The target is the DUF4124 domain-containing protein from Burkholderiales.

Target sequence: MRTLAPAPLFRVFSSALFLAMALMGMTSAHAAQWKWRDASGVVHYSDQPPPANIPAGNILQRPAANVAVPATASHSASQPQASNELEKKIAEQKKAEQAAQEQAKLQQQQAQALVNQQNCLQAQKQLQVLDSGQRMVQIDAQGQRVIMDDAQRAAERAKIAGLISQYCR

Starting binder sequence: SELEREIAEIEAEEAPIQAELMGQANIAALGGSDNPFYFVEPVKRLEDLQELHDEAAELLAEERAQ

Structure prediction before any mutation:
């Protein structure tokens, strides 16, 4: 009469944790760096400014600090056409980010509504079974079954009623 | 084989009982408790079904070894 019961309820929890860590593997940051085309048409990357014999028109990228404007001074009579194209690209990117945020918010709201509905239905079912008079047990610290008494049933019923009020809106 | 059908029937009865017990644990967690109350009869039935499953699996293994 000795079944040392393995606890069948403990088998389920180990596998889910490892899948969550695979999503953080993105890399790619580059410090500010120069990019230019030399006289042969070859593109170079460096953390040092290009040699003096490279015309300014061949400098394809400067570190952000050097291009930061000048800000205010951007009276930049500079290159209005390139500035307009950059502003359009920034606006398009910002609009796409806002749309993605709105969609993510909607999906989160939908997921939360489903969870609330499931919790509501489960709490209602639990109350119905509590009221049916079925015997319930709790497992104590020694692994023994302790039968729920009338005071515990009343306390549990009040707790479930609160959950119904919270989730069944 | 007939034993395979019996095992499938046992597993089909176990599934809703296991789902009910998980639901009771979820409700306890939502109420702030780590120690759920379980219904006695579903727990007893699940234990009985697990014993029947183990017996049928042993018989199936013997049948396949012949």
């Amino acid at each position: 009469m000795r079944t040392l019961a393995p606890a069948p309820l403990f088998r389920v929890f180990s596998s889910a944790l490892f899948l969550a860590m695979a999503l953080m593997g993105m890399t790619s940051a580059h410090a500010a760096q120069w990019k230019w085309r030399d006289a042969s048409g070859v593109v170079h990357y460096s953390d040092q400014p290009p040699p003096a014999n490279i015309p300014a028109g061949n400098i394809l990228q400067r570190p952000a600090a050097n291009v930061a404007v000048p800000a205010t001074a951007s009276h930049s009579a500079s290159q209005p056409q390139a500035s307009n194209e950059l502003e359009k690209k920034i606006a398009e990117q910002k609009k796409a980010e806002q749309a993605a945020q709105e969609q993510a918010k909607l999906q989160q709201q939908q997921a939360q509504a489903l969870v609330n509905q499931q919790n509501c239905l489960q709490a209602q079912k639990q109350l119905q079974v509590l009221d049916s008079g079925q015997r319930m047990v709790q497992i104590d610290a020694q692994g023994q079954r302790v039968i729920m008494d009338d005071a515990q049933r009343a306390a549990e019923r009040a707790k479930i009623a609160g959950l119904i009020s919270q989730y069944c809106r | 084989s007939e034993l395979e059908r019996e095992i499938a029937e046992i597993e089909a009865e176990e599934a809703p009982i296991q789902a009910e017990l998980m639901g009771q644990a979820n409700i306890a967690a939502l109420g702030g408790s780590d120690n759920p109350f379980y219904f006695v009869e579903p727990v007893k039935r699940l234990e009985d079904l697990q014993e029947l499953h183990d017996e049928a699996a042993e018989l199936l293994a013997e049948e396949r070894a012949q």

All structures and effects on binding here are computed rather than measured, reflecting how a structure prediction model judges the interface.

## Round 1

The starting binder is the first parent sequence, the design to beat. Its loop residue Asn35 makes a backbone hydrogen bond to target Gln138, Phe37 packs against a target patch including Met136 and Met148, and Glu47 in helix 2 forms a salt bridge with target Arg145. What follows from Asn35 to Met, Phe37 to Ser and Glu47 to Ala?

Result: Computed binding goes down sharply, and the binder cannot be placed reliably. Losing both aromatic packing and a charge pair is a plausible cause.

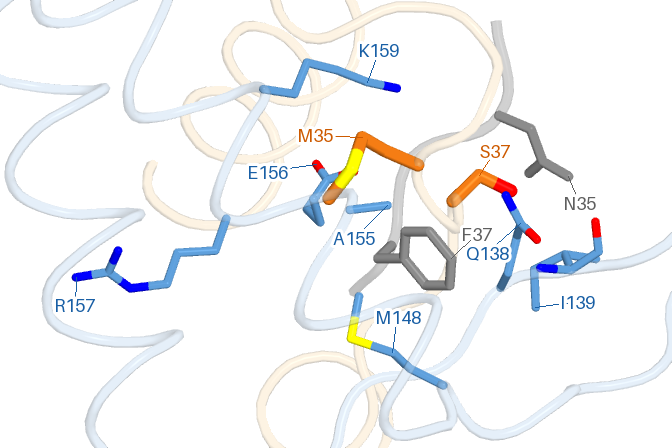
Phe37 to Ser and Asn35 to Met, overlaid on the parent pose near target Gln138 and Met148, with old side chains gray, new ones orange and target residues blue. Only one of the repeated predictions is pictured each time, with dashes for its possible hydrogen bonds; the discussion ignores those that don't recur across predictions.

## Round 2

Binder Ser33 grazes target Lys159, Tyr38 pairs its backbone with target Val137, and Glu47 bridges to target Arg145. How do Ser33 to Glu, Tyr38 to Gly and Glu47 to Asp fare?

Result: The variant is predicted to bind far worse, with no dependable pose. Glycine may loosen the loop, and the shorter aspartate may not reach the arginine.

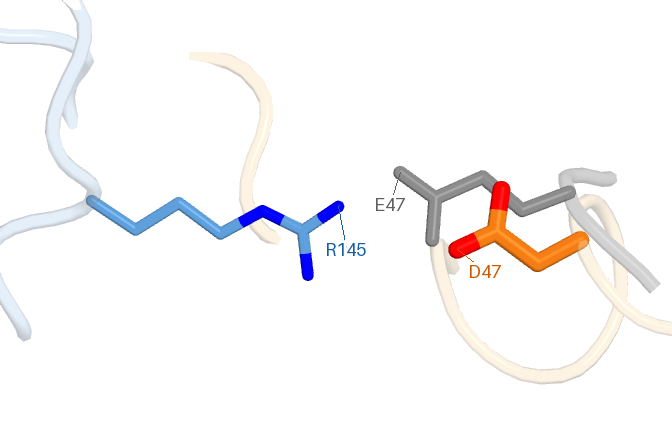
Glu47 to Asp, overlaid on the parent pose beside target Arg145.

## Round 3

In binder helix 1, Gln24 brushes target Gln122 and Gln126, while Leu30 rests against target Asn119, Leu163 and Tyr167. Binder Ser33 grazes target Lys159. What do Gln24 to Ser, Leu30 to Met and Ser33 to His do?

Result: They are predicted to weaken binding. The pose is too uncertain to show why.

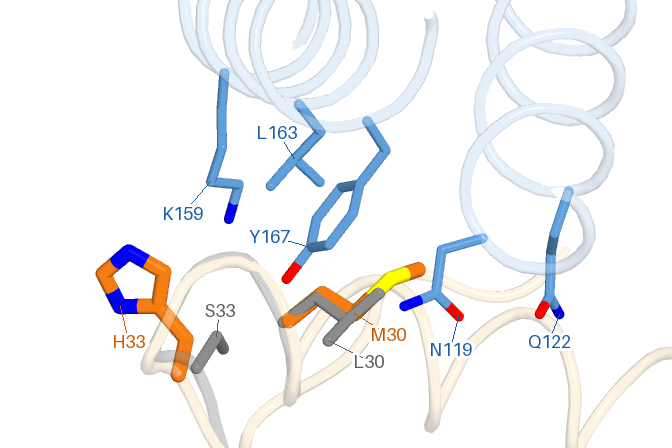
Leu30 to Met and Ser33 to His near target Lys159, Leu163 and Tyr167.

## Round 4

Binder Leu30 packs against target Leu163, which Gly31 only skims. Binder Val40 pairs backbones with target Arg135 and contacts Met136 and Val137. What is the effect of Leu30 to Ala, Gly31 to Ser and Val40 to Asp?

Result: The set is predicted to be neutral, and the parent sequence stays. Ala30 loses most packing, Ser31 meets target Leu163, and Asp40 adds salt bridges to target Arg135 and Arg145. Gains and losses may cancel.

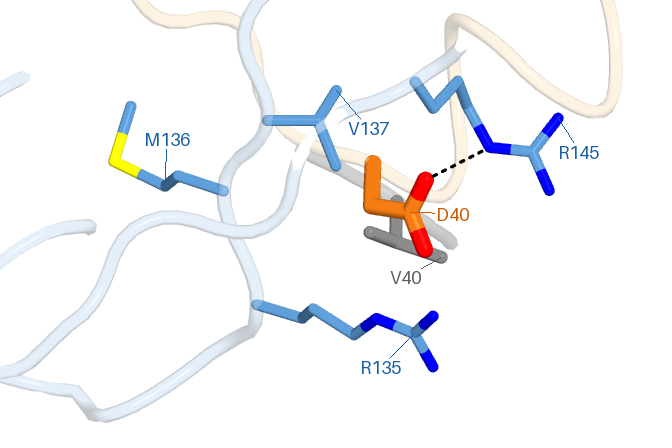
Val40 to Asp with target Arg135, Val137 and Arg145.

## Round 5

Binder Gly23 lightly touches target Gln122, Phe39 lies against target Val129 and Gln134, and Val40 bonds to the backbone of target Arg135. How does binding respond to Gly23 to Leu, Phe39 to Gln and Val40 to Tyr?

Result: The variant is far inferior by the score, and its placement is unresolved. Added bulk at 23 and 40 may crowd the interface.

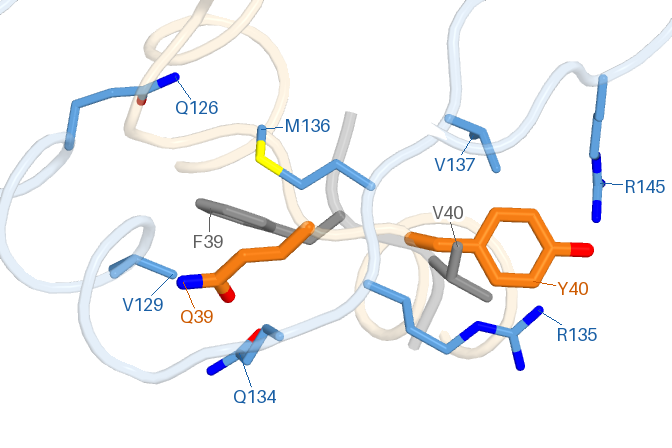
Val40 to Tyr and Phe39 to Gln, overlaid on the parent pose near target Val129 and Arg135.

## Round 6

Binder Ile27 sits against target Gln122, Ala123 and Gln126, Leu30 against target Leu163 and Tyr167, and Glu47 pairs with target Arg145. What comes of Ile27 to Ser, Leu30 to Phe and Glu47 to Gln?

Result: Computed binding falls steeply, leaving no trustworthy pose. Shrinking one helix 1 side chain while enlarging another may spoil the fit, and glutamine cannot form a salt bridge.

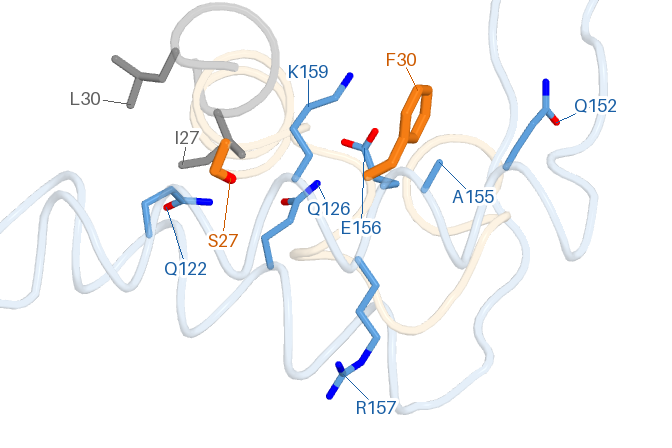
Leu30 to Phe and Ile27 to Ser, overlaid on the parent pose near target Gln122 and Gln126.

## Round 7

Binder Ile27 meets the target helix around Ala123, Asn35 bonds to target Gln138, and Glu47 pairs with target Arg145. What about Ile27 to Val, Asn35 to Asp and Glu47 to Pro?

Result: The set is predicted to be strongly deleterious. No reliable complex emerges, perhaps because proline disrupts helix 2.

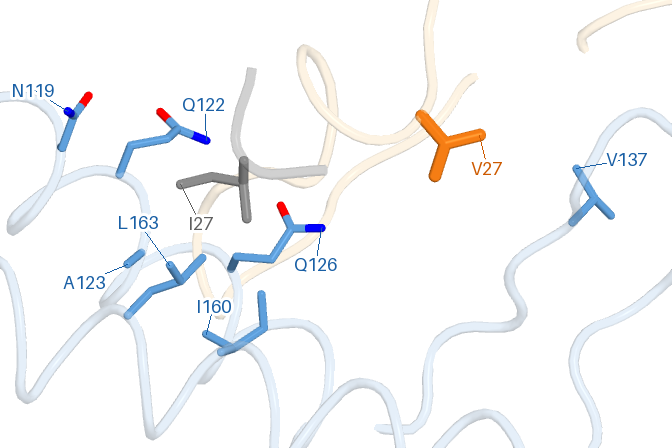
Ile27 to Val, overlaid on the parent pose near target Gln122, Ala123 and Gln126.

## Round 8

Binder Gln24 skims target Gln126, Val40 lies along target Arg135, Met136 and Val137, and Glu47 bridges to target Arg145. How do Gln24 to Tyr, Val40 to Asp and Glu47 to Met perform?

Result: They are predicted to strengthen binding greatly, and the variant becomes the parent sequence. Tyr24 packs against target Gln126. Asp40 keeps the backbone bond and takes over the salt bridge to target Arg145, while Met47 lies against that arginine. An acid plus a nonpolar neighbor may suit arginine's charged tip and hydrocarbon stem, though no replacement can be credited alone.

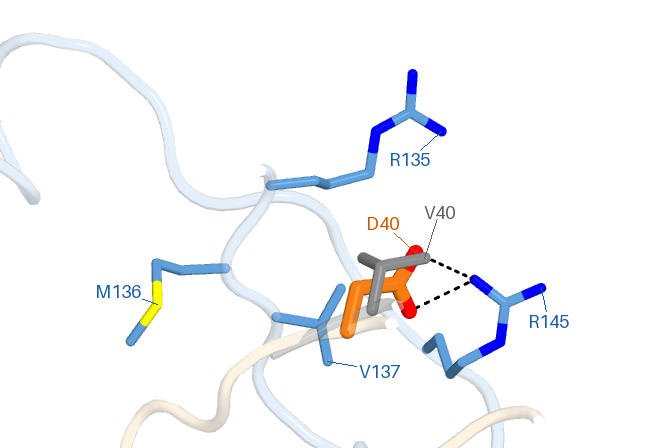
Val40 to Asp beside target Arg135, Met136, Val137 and Arg145.

## Round 9

Binder Leu30 contacts target Leu163 and Tyr167, Pro36 brushes target Val137 and Gln138, and Asp40 pairs with target Arg145. What follows from Leu30 to Val, Pro36 to Ser and Asp40 to Thr?

Result: The variant is predicted to bind much worse, with doubtful placement. The missing charge and a floppier loop could both contribute.

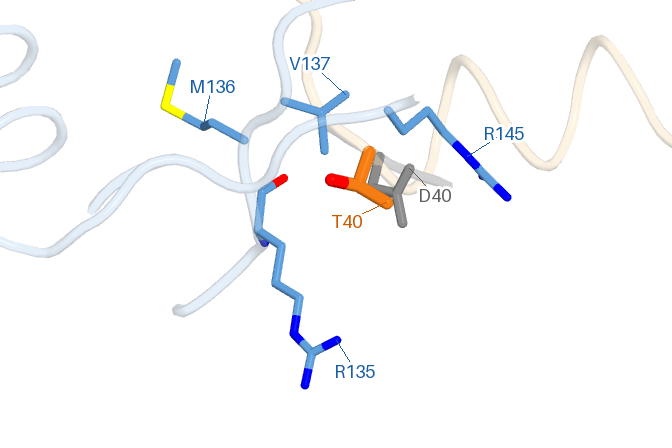
Asp40 to Thr near target Arg135 and Arg145.

## Round 10

Binder Ser33 grazes target Lys159, while Lys44 and Met47 both lean on target Arg145. What do Ser33 to Asp, Lys44 to Gln and Met47 to Ser do?

Result: Computed binding goes down. Asp33 gains a salt bridge to target Lys159 but approaches the like-charged Glu156. Gln44 hydrogen-bonds to target Arg145, and Ser47 makes no lasting contact. Repulsion and lost packing may outweigh the new polar bonds.

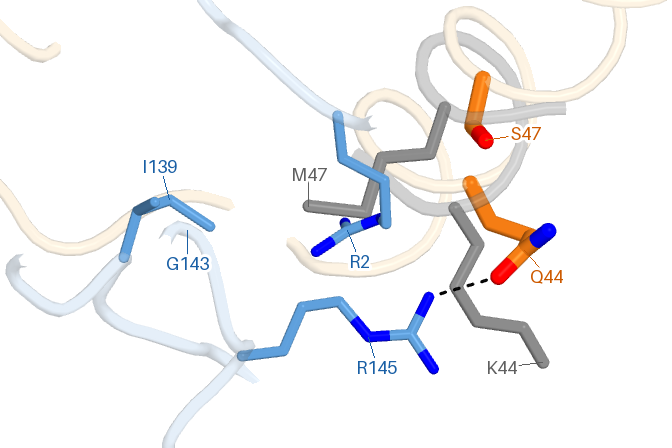
Met47 to Ser and Lys44 to Gln near target Ile139 and Arg145.

## Round 11

Binder Asn26 has no stable contact in this parent, Asn35 bonds to target Gln138, and Tyr38 touches target Phe13 and Ile139 while pairing backbones with Val137. How do Asn26 to Leu, Asn35 to Tyr and Tyr38 to Gln fare?

Result: They are predicted to weaken binding greatly. The pose is uncertain, possibly because the altered loop fits the target strand poorly.

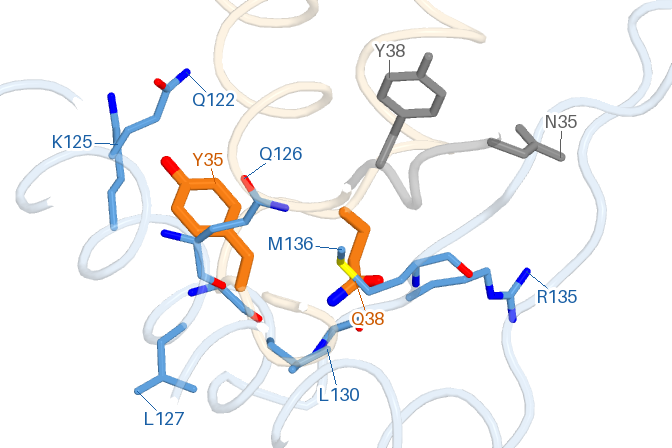
Tyr38 to Gln and Asn35 to Tyr, overlaid on the parent pose with target Gln126, Val129 and Met136.

## Round 12

Binder Phe37 contacts target Gln138, Met148, Gln152 and Glu156, Phe39 contacts target Val129 and Gln134, and His53 in helix 2 has no steady partner. What is the effect of Phe37 to Trp, Phe39 to Pro and His53 to Phe?

Result: The variant is superior by the score and becomes the parent sequence. Trp37 additionally reaches target Met136, Val137 and Ile147, Pro39 meets target Met136, and Phe53 meets target Arg2. Binder Val43 gains contact with target Val137, while Tyr38 leaves target Ile139. Broader packing and a stiffer loop may both help.

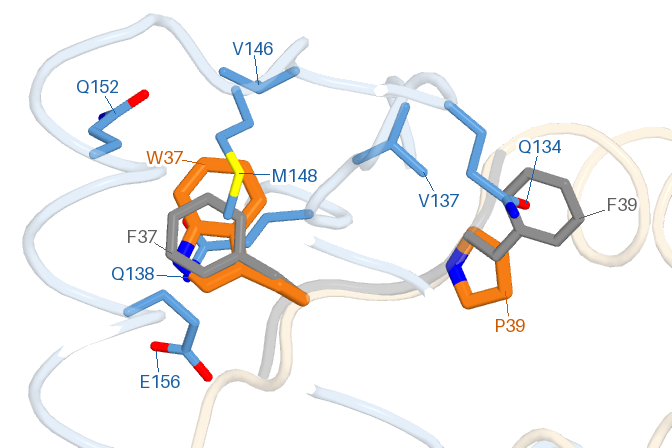
Phe37 to Trp and Phe39 to Pro with target Gln134, Val137 and Met148.

## Round 13

Binder Pro36 skims target Val137 and Gln138, Lys44 rests on target Arg145, and Phe53 on target Arg2. What comes of Pro36 to Leu, Lys44 to Trp and Phe53 to Tyr?

Result: The set is predicted to be deleterious. Leu36 adds no contact, Trp44 hardly reaches target Arg145, Tyr53 disengages, and binder Asn35 loses target Gln138. Proline may have been holding that part of the loop in shape.

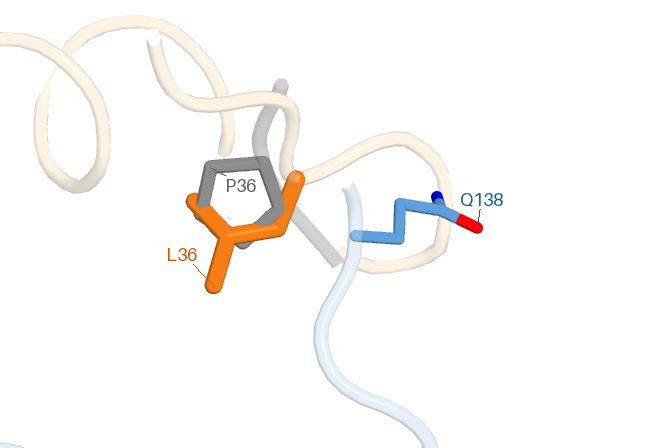
Pro36 to Leu near target Gln138, with the parent overlaid on the new pose.

## Round 14

Binder Gly31 brushes target Lys159 and Leu163, Trp37 covers the patch around target Met148, and Glu55 has no lasting contact. What about Gly31 to Ala, Trp37 to Phe and Glu55 to Tyr?

Result: Computed binding is about unchanged, so the parent sequence stays. Ala31 and Tyr55 add no contacts, and Phe37 covers less, but binder Tyr38 regains target Ile139. This suggests that either aromatic ring serves at 37.

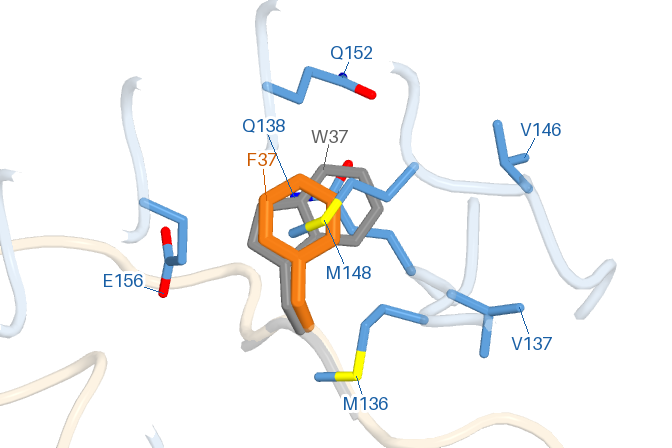
Trp37 to Phe among target Met136, Gln138 and Met148.

## Round 15

Binder Gly23 grazes target Gln122 and Gln126, Pro39 sits on target Met136, and Val43 touches target Val137 and Arg145. How do Gly23 to His, Pro39 to Gln and Val43 to Met perform?

Result: The variant is predicted to bind worse. His23 and Gln39 hydrogen-bond to target Gln126 and Gln134, respectively, and Met43 trades target Arg145 for Ile139. The binder shifts and Trp37 loses target Ile147, so the larger side chains may disturb the fit.

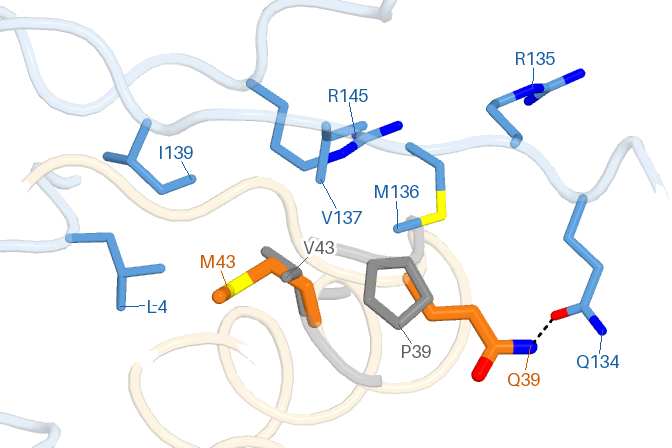
Val43 to Met and Pro39 to Gln near target Gln134, Val137 and Ile139.

## Round 16

Binder Gln18 skims target Arg2, Phe53 packs against it, and Asn35 both bonds to and lies against target Gln138. What do Gln18 to Glu, Asn35 to Lys and Phe53 to His do?

Result: They are predicted to be neutral and are not kept. Contacts from 18 and 53 to target Arg2 fade, suggesting they matter little. Lys35 retains the backbone hydrogen bond, which apparently does not require asparagine.

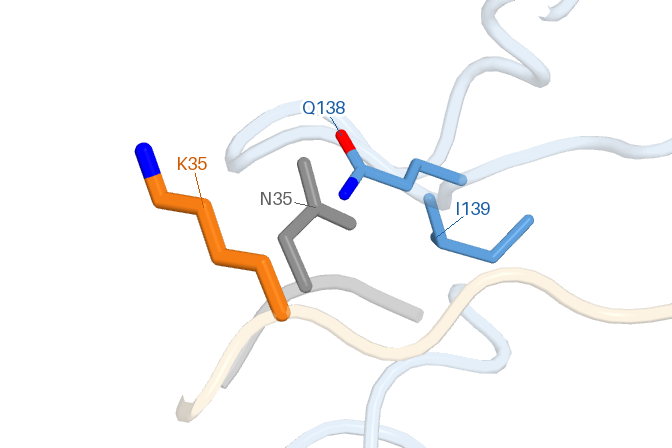
Asn35 to Lys beside target Gln138 and Ile139.

## Round 17

Binder Met22 has no stable target contact, Gly23 brushes target Gln122 and Gln126, and Pro39 rests on target Met136. What follows from Met22 to Leu, Gly23 to Gln and Pro39 to Met?

Result: The variant is inferior by the score. Leu22 and Gln23 gain no contacts, and although Met39 reaches target Val129 and Met136, Trp37 loses target Ile147. Proline's rigidity may help seat the nearby tryptophan.

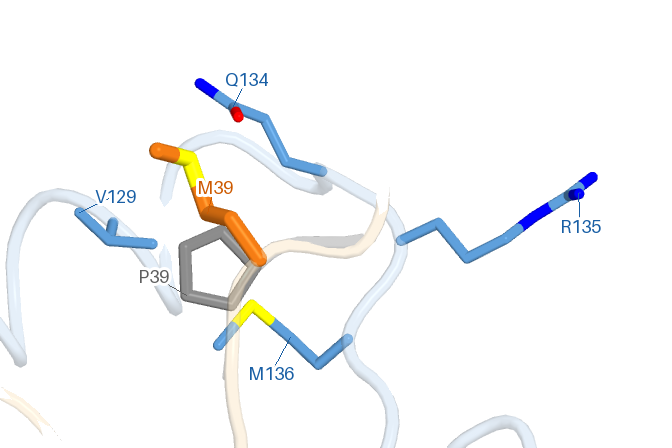
Pro39 to Met near target Val129 and Met136.

## What the predictions favor

The best design comes from round 12 and is predicted to bind far better than the start. It carries Gln24 to Tyr, Phe37 to Trp, Phe39 to Pro, Val40 to Asp, Glu47 to Met and His53 to Phe.

Final binder sequence: SELEREIAEIEAEEAPIQAELMGYANIAALGGSDNPWYPDEPVKRLMDLQELFDEAAELLAEERAQ

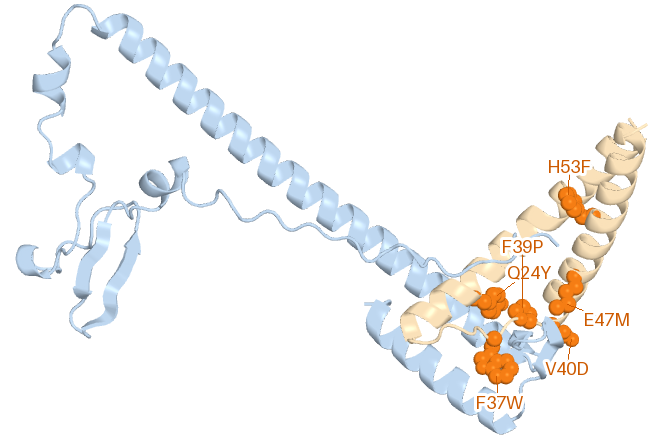
The final complex, with the target pale blue, the binder pale orange and side chains that differ from the start as orange spheres.

Because replacements come in groups, preferences at single positions are inferences. The predictions favor backbone hydrogen bonds from binder positions 35, 38 and 40 to target Gln138, Val137 and Arg135, supported by an aromatic ring at 37 and prolines at 36 and 39. Around target Arg145, they favor an acid at binder position 40 and packing from Val43, Lys44 and Met47. Against the target helices, they favor the binder's aromatic Tyr24 and aliphatic Ile27 and Leu30.

Changes to avoid, seen only in variants predicted to bind worse, include enlarging binder Gly23 or Ser33, removing the ring at 37 or 38, replacing either loop proline, and putting proline at 47. Extra polar bonds do not appear to repay lost packing or a displaced loop.